User: The target is a nucleotidyltransferase domain-containing protein from Adlercreutzia: MGNCFLAPRWPLGPSGRSRVTLAVSIWSARGGVVENSAIRTPAHPVGISDGLIEELASAIAGRVPGVRELILFGSRADGTYSSDSDLDLFVLVDGYERDRLHTTMACAAAAAAPARRRGLKRDVIAASVGDYRQRRAMAGSVEQEVYLKGVTIYAA

The starting design is an 88-residue minibinder: MSKEEKREKAIDEIMDFLFEVGEANIGNVDEKEIQKLLEKIEEAAEAGDFEKLRKRMRKFVRDNIRSRLVLKEALEELDKLIDKLESI

The two are predicted to dock like this:
């Protein structure tokens, strides 16, 4: 009688390193199913393929609940892009599961594999419908830029 | 909850947050650099070296978050997480 089970102090295994190594090695390219009718073909060139648009919508809407729209902003939206330009993506959601920060990070993570397969860096920002409506009236905000110049590529 | 359990949970929260930041930036930043920095942060947290922990976590967050608004929110979350651990 007498084994005391020594619980590790960290959420990582006994070595203290397995969780960090495992997390990095298994960062996934999750995707969901989106309907063709939700995809919006841009009215002008944006420098990304329809295939990438579909993959982004599938990945983000499959991971994050309540996605209303995906909207390009920045140089791809205003036509000043180059082949190396970032993928600047605004994700409109019904509401945050926790807060804006964690919703934004989940969207950015979901977009990782589609963007990586095309050699694109990404800059992803999420906002709830309420925050978007409030902030699009604010001069200089990303929400105002999206409202005035954004190119919707997905609308649920 | 014991002091040890509170400390362990607070470190779990720190590492969970940093894993999310890392996942959000795969492809933007080299995976090997992310892994090395996460390991150094874990070492500092285990050692209770809060000055080093804060410095390394701030560097990790700044290197991996491109949006100024989101960066501000991430640095606020980071400070909150470190303060929680430090207070135990």
């Amino acid at each position: 009688m007498g084994n005391c089970f020594l619980a590790p102090r960290w959420p990582l295994g006994p070595s203290g390193r397995s969780r960090v190594t495992l997390a990095v090695s298994i960062w996934s390219a999750r995707g969901g199913v989106v309907e063709n009718s939700a995809i919006r073909t841009p009215a002008h060139p944006v420098g990304i393929s329809d295939g990438l648009i579909e993959e982004l919508a599938s990945a983000i809407a499959g991971r994050v609940p309540g996605v209303r729209e995906l909207i390009l902003f920045g140089s791809r939206a205003d036509g000043t892009y180059s082949s190396d330009s970032d993928l600047d993506l605004f994700v409109l959601v019904d509401g945050y599961e926790r807060d804006r920060l964690h919703t934004t990070m989940a969207c950015a993570a979901a977009a990782a594999a589609p963007a990586r397969r095309r050699g694109l860096k990404r800059d992803v920002i999420a906002a709830s419908v309420g925050d978007y409506r409030q902030r699009r009236a604010m001069a200089g905000s990303v929400e105002q830029e999206v409202y005035l110049k954004g190119v919707t590529i997905y609308a649920a | 909850m014991s002091k040890e359990e509170k400390r362990e949970k607070a470190i779990d929260e720190i590492m969970d947050f940093l894993f999310e930041v890392g996942e959000a930036n795969i492809g933007n930043v080299d995976e090997k650099e992310i892994q090395k920095l996460l390991e150094k942060i874990e070492e500092a947290a285990e050692a209770g070296d809060f000055e080093k922990l804060r410095k390394r976590m701030r560097k990790f967050v700044r290197d991996n978050i491109r949006s100024r608004l989101v960066l501000k929110e991430a640095l606020e979350e980071l400070d909150k997480l470190i303060d929680k651990l430090e207070s135990i």

Where do they meet?

Model: Binder F17, V21 and A24 lie against target M105, while binder helix 4 covers target R100, L101 and T104. The binder loop after helix 1 hydrogen-bonds to target R122, and acidic side chains pair with target arginines, including R63 and R116. All structures and binding changes here are computed, not measured.

User: Binder E23 touches target W27 and A109 and pairs with R63; binder A24 touches M105 and hydrogen-bonds through its backbone to R122. What about E23→T with A24→I?

Model: Computed binding goes down sharply. I24 keeps its contacts, but T23 retains only target W27, and the salt bridges to R63 and R116 disappear. Lost charge pairing or crowding at position 24 could be responsible.

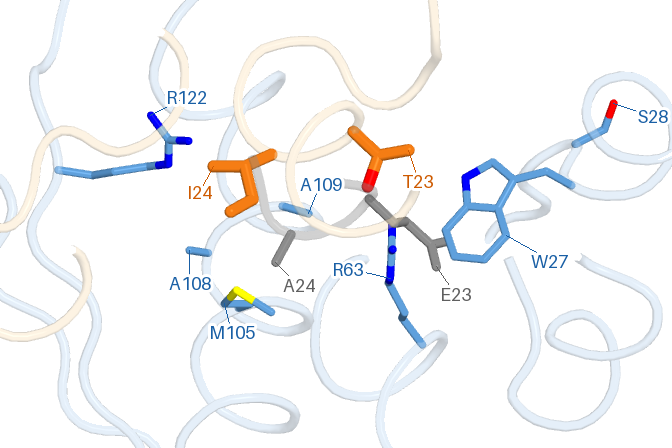
E23→T and A24→I near target W27, R63 and M105, with old side chains gray, new ones orange and target residues blue. In every panel, a dashed line is a polar contact in that particular model; some don't hold up in repeat predictions, and the text doesn't count them.

User: And E8→D with Q35→M? E8 has no stable contact, and Q35 grazes target V20, T21 and V24.

Model: The pair is predicted to be tolerated, without gain, so the starting design remains the current lead. D8 pairs with target R9 and M35 touches target L12, but the binder shifts and loses some M105 packing, perhaps cancelling the benefit.

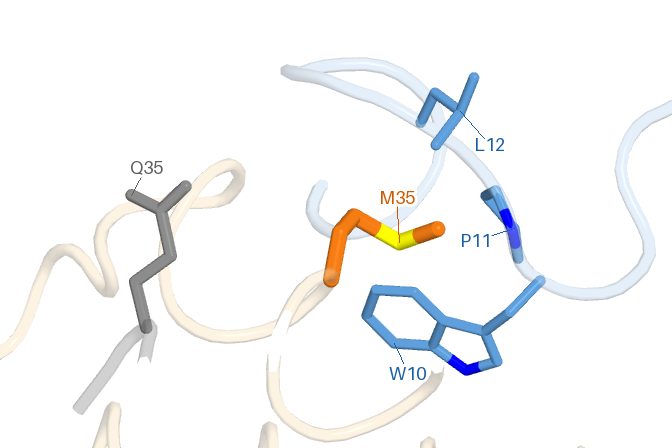
Q35→M near target W10, P11 and L12, with the old binder overlaid on the new pose.

User: What about D16→W with E73→Y? D16 pairs with target R19, and E73 brushes target R100 and L101.

Model: This mutant is expected to hurt badly. It has no reliable placement, so blaming the lost salt bridge or the aromatic bulk is conjecture.

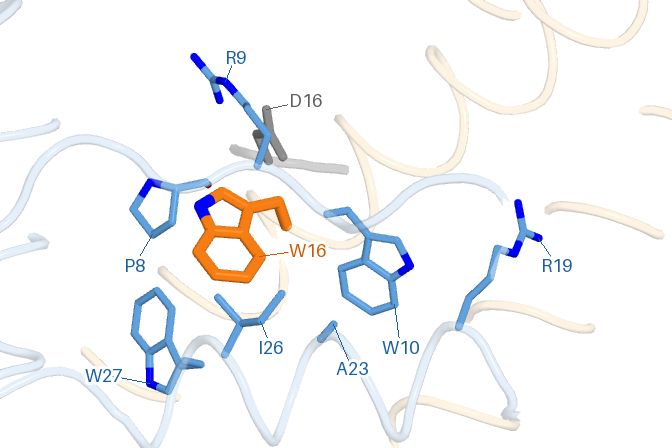
D16→W near target W10, R19 and W27.

User: Suppose E23→P, at the R63 salt bridge, comes with E42→W and E73→D? E42 skims target R17 and its neighbors, and E73 skims R100 and L101.

Model: That is predicted to be very damaging, and the binder's position becomes uncertain. Proline removes the charge and may distort helix 1, though its effect is not isolated.

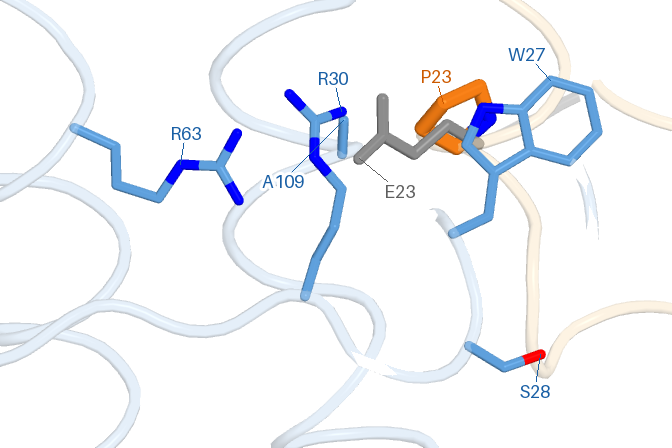
E23→P near target W27, R63 and A109.

User: How do E23→Y and E42→F fare at two of those same sites?

Model: Computed binding drops steeply. In a shifted pose, Y23 touches target V24 and W27, and F42 reaches target W10. Like threonine and proline, tyrosine cannot form the R63 salt bridge, a plausible shared weakness.

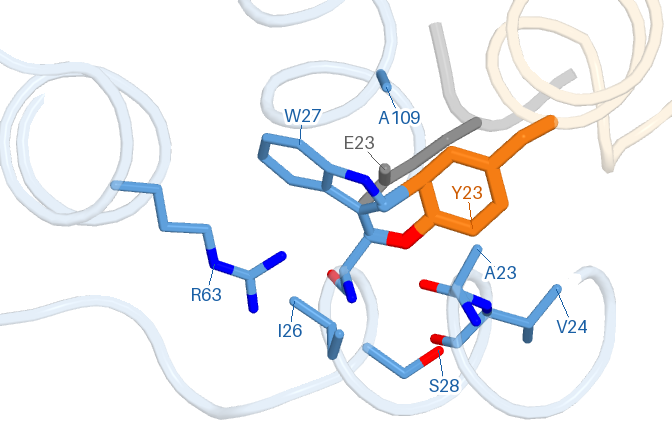
E23→Y near target V24, W27 and R63.

User: What of V61→I with K72→E? Neither original residue consistently touches the target.

Model: Together they are predicted to be advantageous, and this mutant becomes the current lead. Both positions stay off the interface, but the binder shifts, bringing its I26 onto target A112 and its E73 onto target L101. Any effect seems indirect.

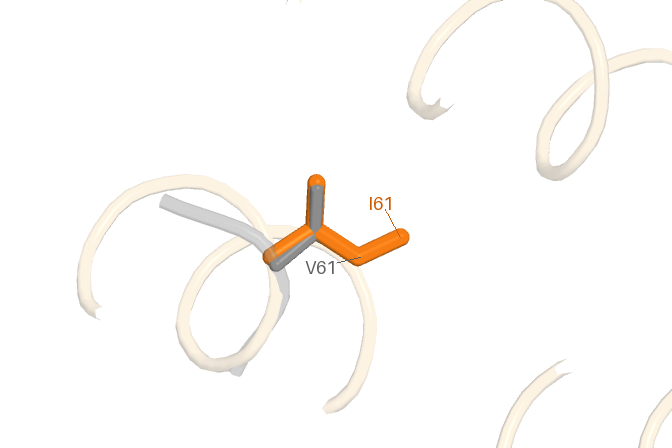
V61→I, with no target residue close enough to draw.

User: On that lead, E20 touches target M105, I34 has no stable partner, and E42 touches target W10. What about E20→Y, I34→R and E42→D?

Model: These mutations are expected to hurt. Y20 packs against target H102 and M105 and hydrogen-bonds to the backbone of H102 and A106, while R34 and D42 lack partners. Binder F17 loses M105 and binder E31 loses R116, which may outweigh the additions.

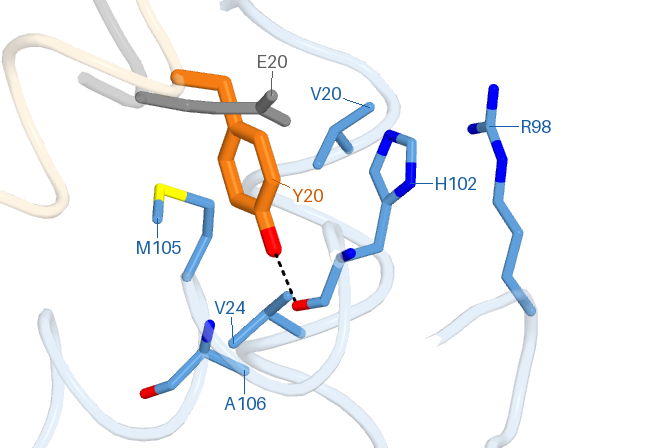
E20→Y near target H102, M105 and A106.

User: And A24→V, E46→W and S67→K? A24 sits against target M105 and R122, E46 grazes W10, and S67 touches I125.

Model: The combination is predicted to be severely damaging, leaving no dependable pose. Valine may crowd the alanine's site, or lysine may suit this arginine-rich surface poorly.

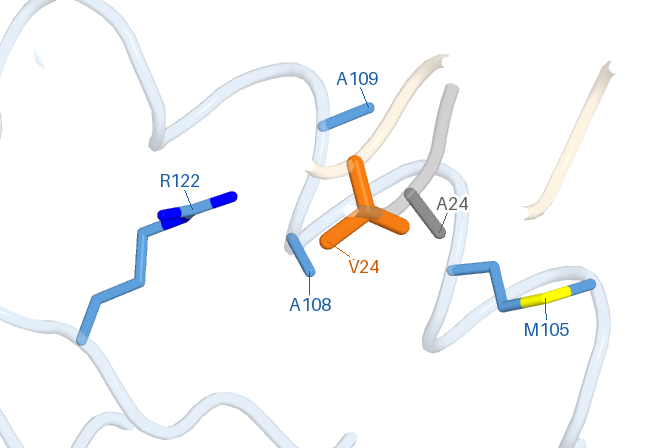
A24→V near target M105, A108, A109 and R122.

User: What if A24→E, at that site, joins N28→D and I34→S? N28 touches target K121 and hydrogen-bonds to the R122 backbone; I34 has no partner.

Model: Computed binding falls far below the current lead's. The contacts cannot be trusted, but glutamate may fit poorly beside target M105, and aspartate lacks asparagine's hydrogen-bond donor.

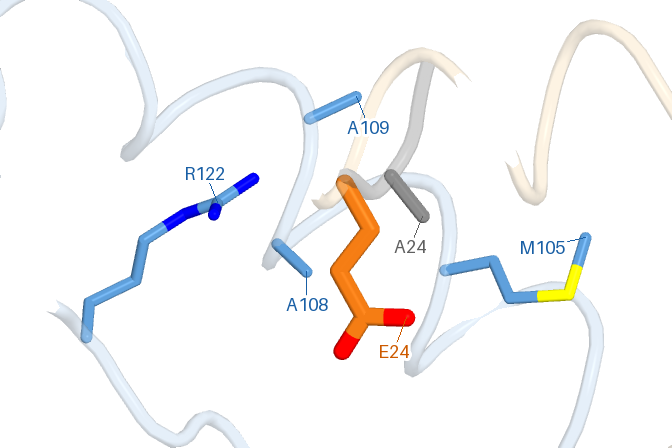
A24→E near target M105, A108 and R122.

User: How about A24→L there, with I11→W and I34→M? I11 rests on target W10.

Model: This set is expected to hurt greatly, and no clear arrangement emerges. Leucine is hydrophobic, so size may be the trouble at position 24, although the accompanying mutations could contribute.

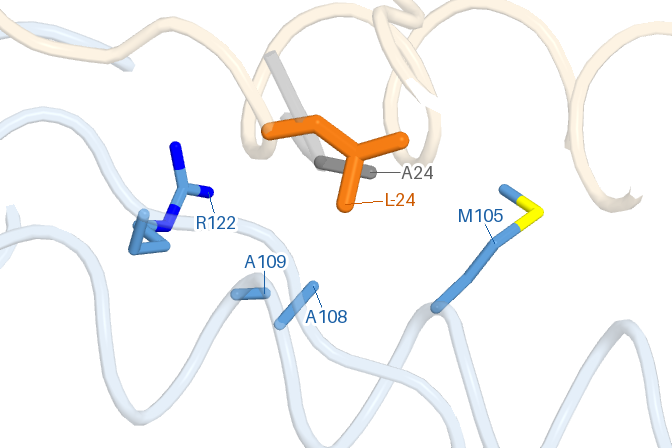
A24→L near target M105, A109 and R122.

User: Consider M15→Y, I26→F and A74→V. The originals touch target W10, A112 and L101 respectively, and the I26 backbone bonds to R122.

Model: They are predicted to be highly damaging. The pose is unresolved; enlarging three contact residues at once may prevent a close fit.

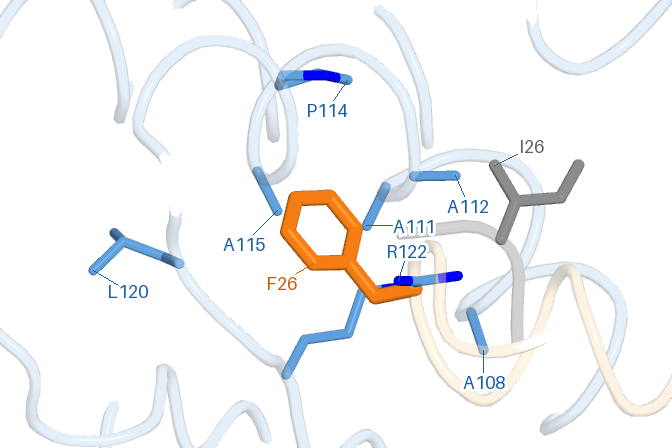
I26→F near target A112, L120 and R122, with the mutant overlaid on the earlier pose.

User: What about N28→E, G48→Y and V70→M? N28 holds target K121 and the R122 backbone, G48 has no partner, and V70 touches target T104.

Model: Computed binding goes down. E28 forms a salt bridge with R122, M70 adds target L101, and Y48 stays free. However, the hydrogen bond from position 28 goes, along with packing against target I125 and R100, and the new contacts apparently fail to compensate.

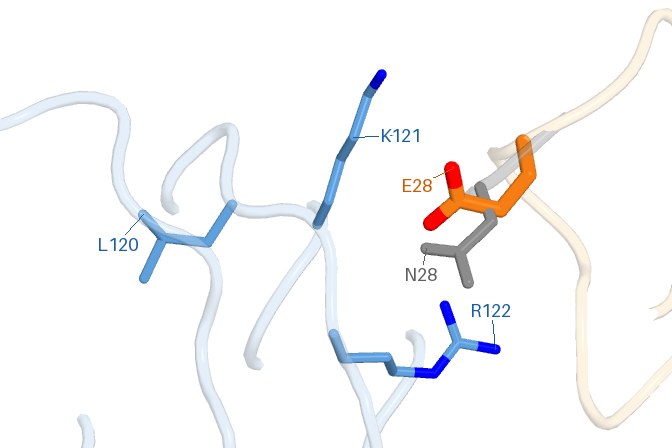
N28→E near target L120, K121 and R122.

User: And D16→E with L37→Q? D16 pairs with target R19, while L37 makes no lasting contact.

Model: This mutant is expected to help and becomes the current lead. E16 only brushes target W10, and Q37 has no partner. As the pose shifts, binder E42 pairs with R19, binder N28 gains a backbone hydrogen bond to K121, and binder E23 regains A109. That repositioning may explain the gain, but neither mutation can be credited alone.

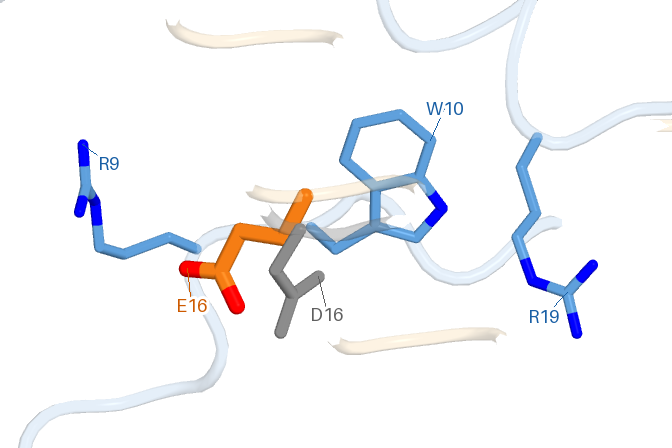
D16→E near target R9, W10 and R19.

User: What about E42→Q, N64→V and R68→P? E42 now engages target S18 and R19; the other two lack stable contacts.

Model: Computed binding goes up, making this the current lead. None of the new residues steadily touches the target, though binder E77 gains target H102. The contacts hardly explain the result; proline might stabilize the start of helix 4.

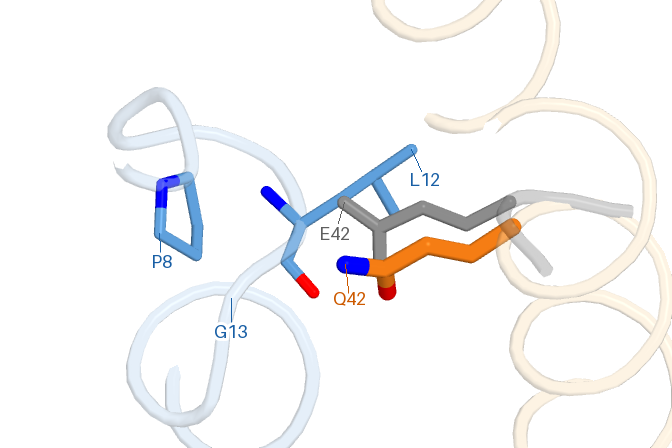
E42→Q near target P8, L12 and G13, with the old binder overlaid on the new pose.

User: How do A24→Y, N25→W and I26→V fare? A24 touches target M105 and I26 touches target W27, while both backbones hydrogen-bond to target R122, which binder N25 only grazes.

Model: The three together are predicted to be very damaging, so the current lead stands. No trustworthy pose is available to explain why. Two added aromatic rings may crowd the end of helix 1 and disturb its hydrogen bonds to R122, which would fit the drops with every other larger residue tried at position 24, though none is tested alone.

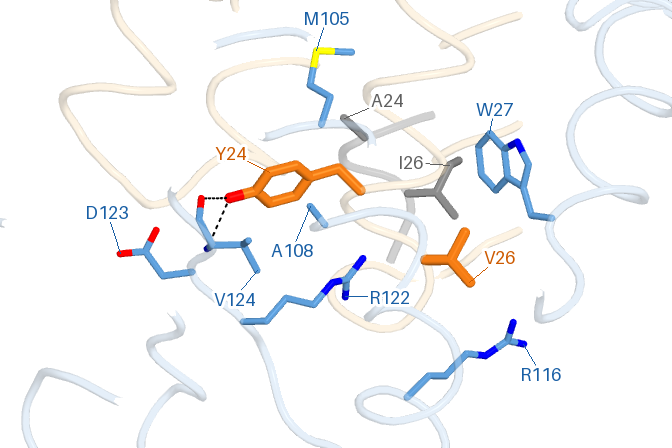
A24→Y and I26→V near target W27, M105, R116 and R122.

User: Which design is best overall?

Model: The one carrying D16→E, L37→Q, E42→Q, V61→I, N64→V, R68→P and K72→E, predicted to bind far better than the start: MSKEEKREKAIDEIMEFLFEVGEANIGNVDEKEIQKQLEKIQEAAEAGDFEKLRKRMRKFIRDVIRSPLVLEEALEELDKLIDKLESI

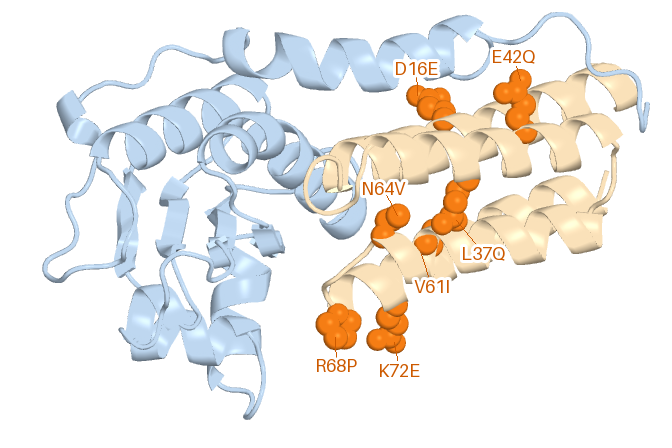
The final complex, with the target pale blue, the binder pale orange and mutated side chains as orange spheres.

User: What does this target want from a binder?

Model: The predictions favor hydrophobic binder residues F17, V21 and A24 against target M105, with binder L69, E73 and E77 packing along target R100 to H102. They favor acids at binder 23 and 31 for target R63 and R116, and arginine at binder 66 for target D86. Target R122 is held by the backbones of binder A24 and I26 and by the side chain of binder N28.

They disfavor enlarging A24 or replacing E23, I26 or N28, although each such mutation comes with others. Added aromatic bulk at the interface appears only in mutants with lower computed binding. The predicted gains come from mutations at the rim or away from the target that leave the central contacts largely intact.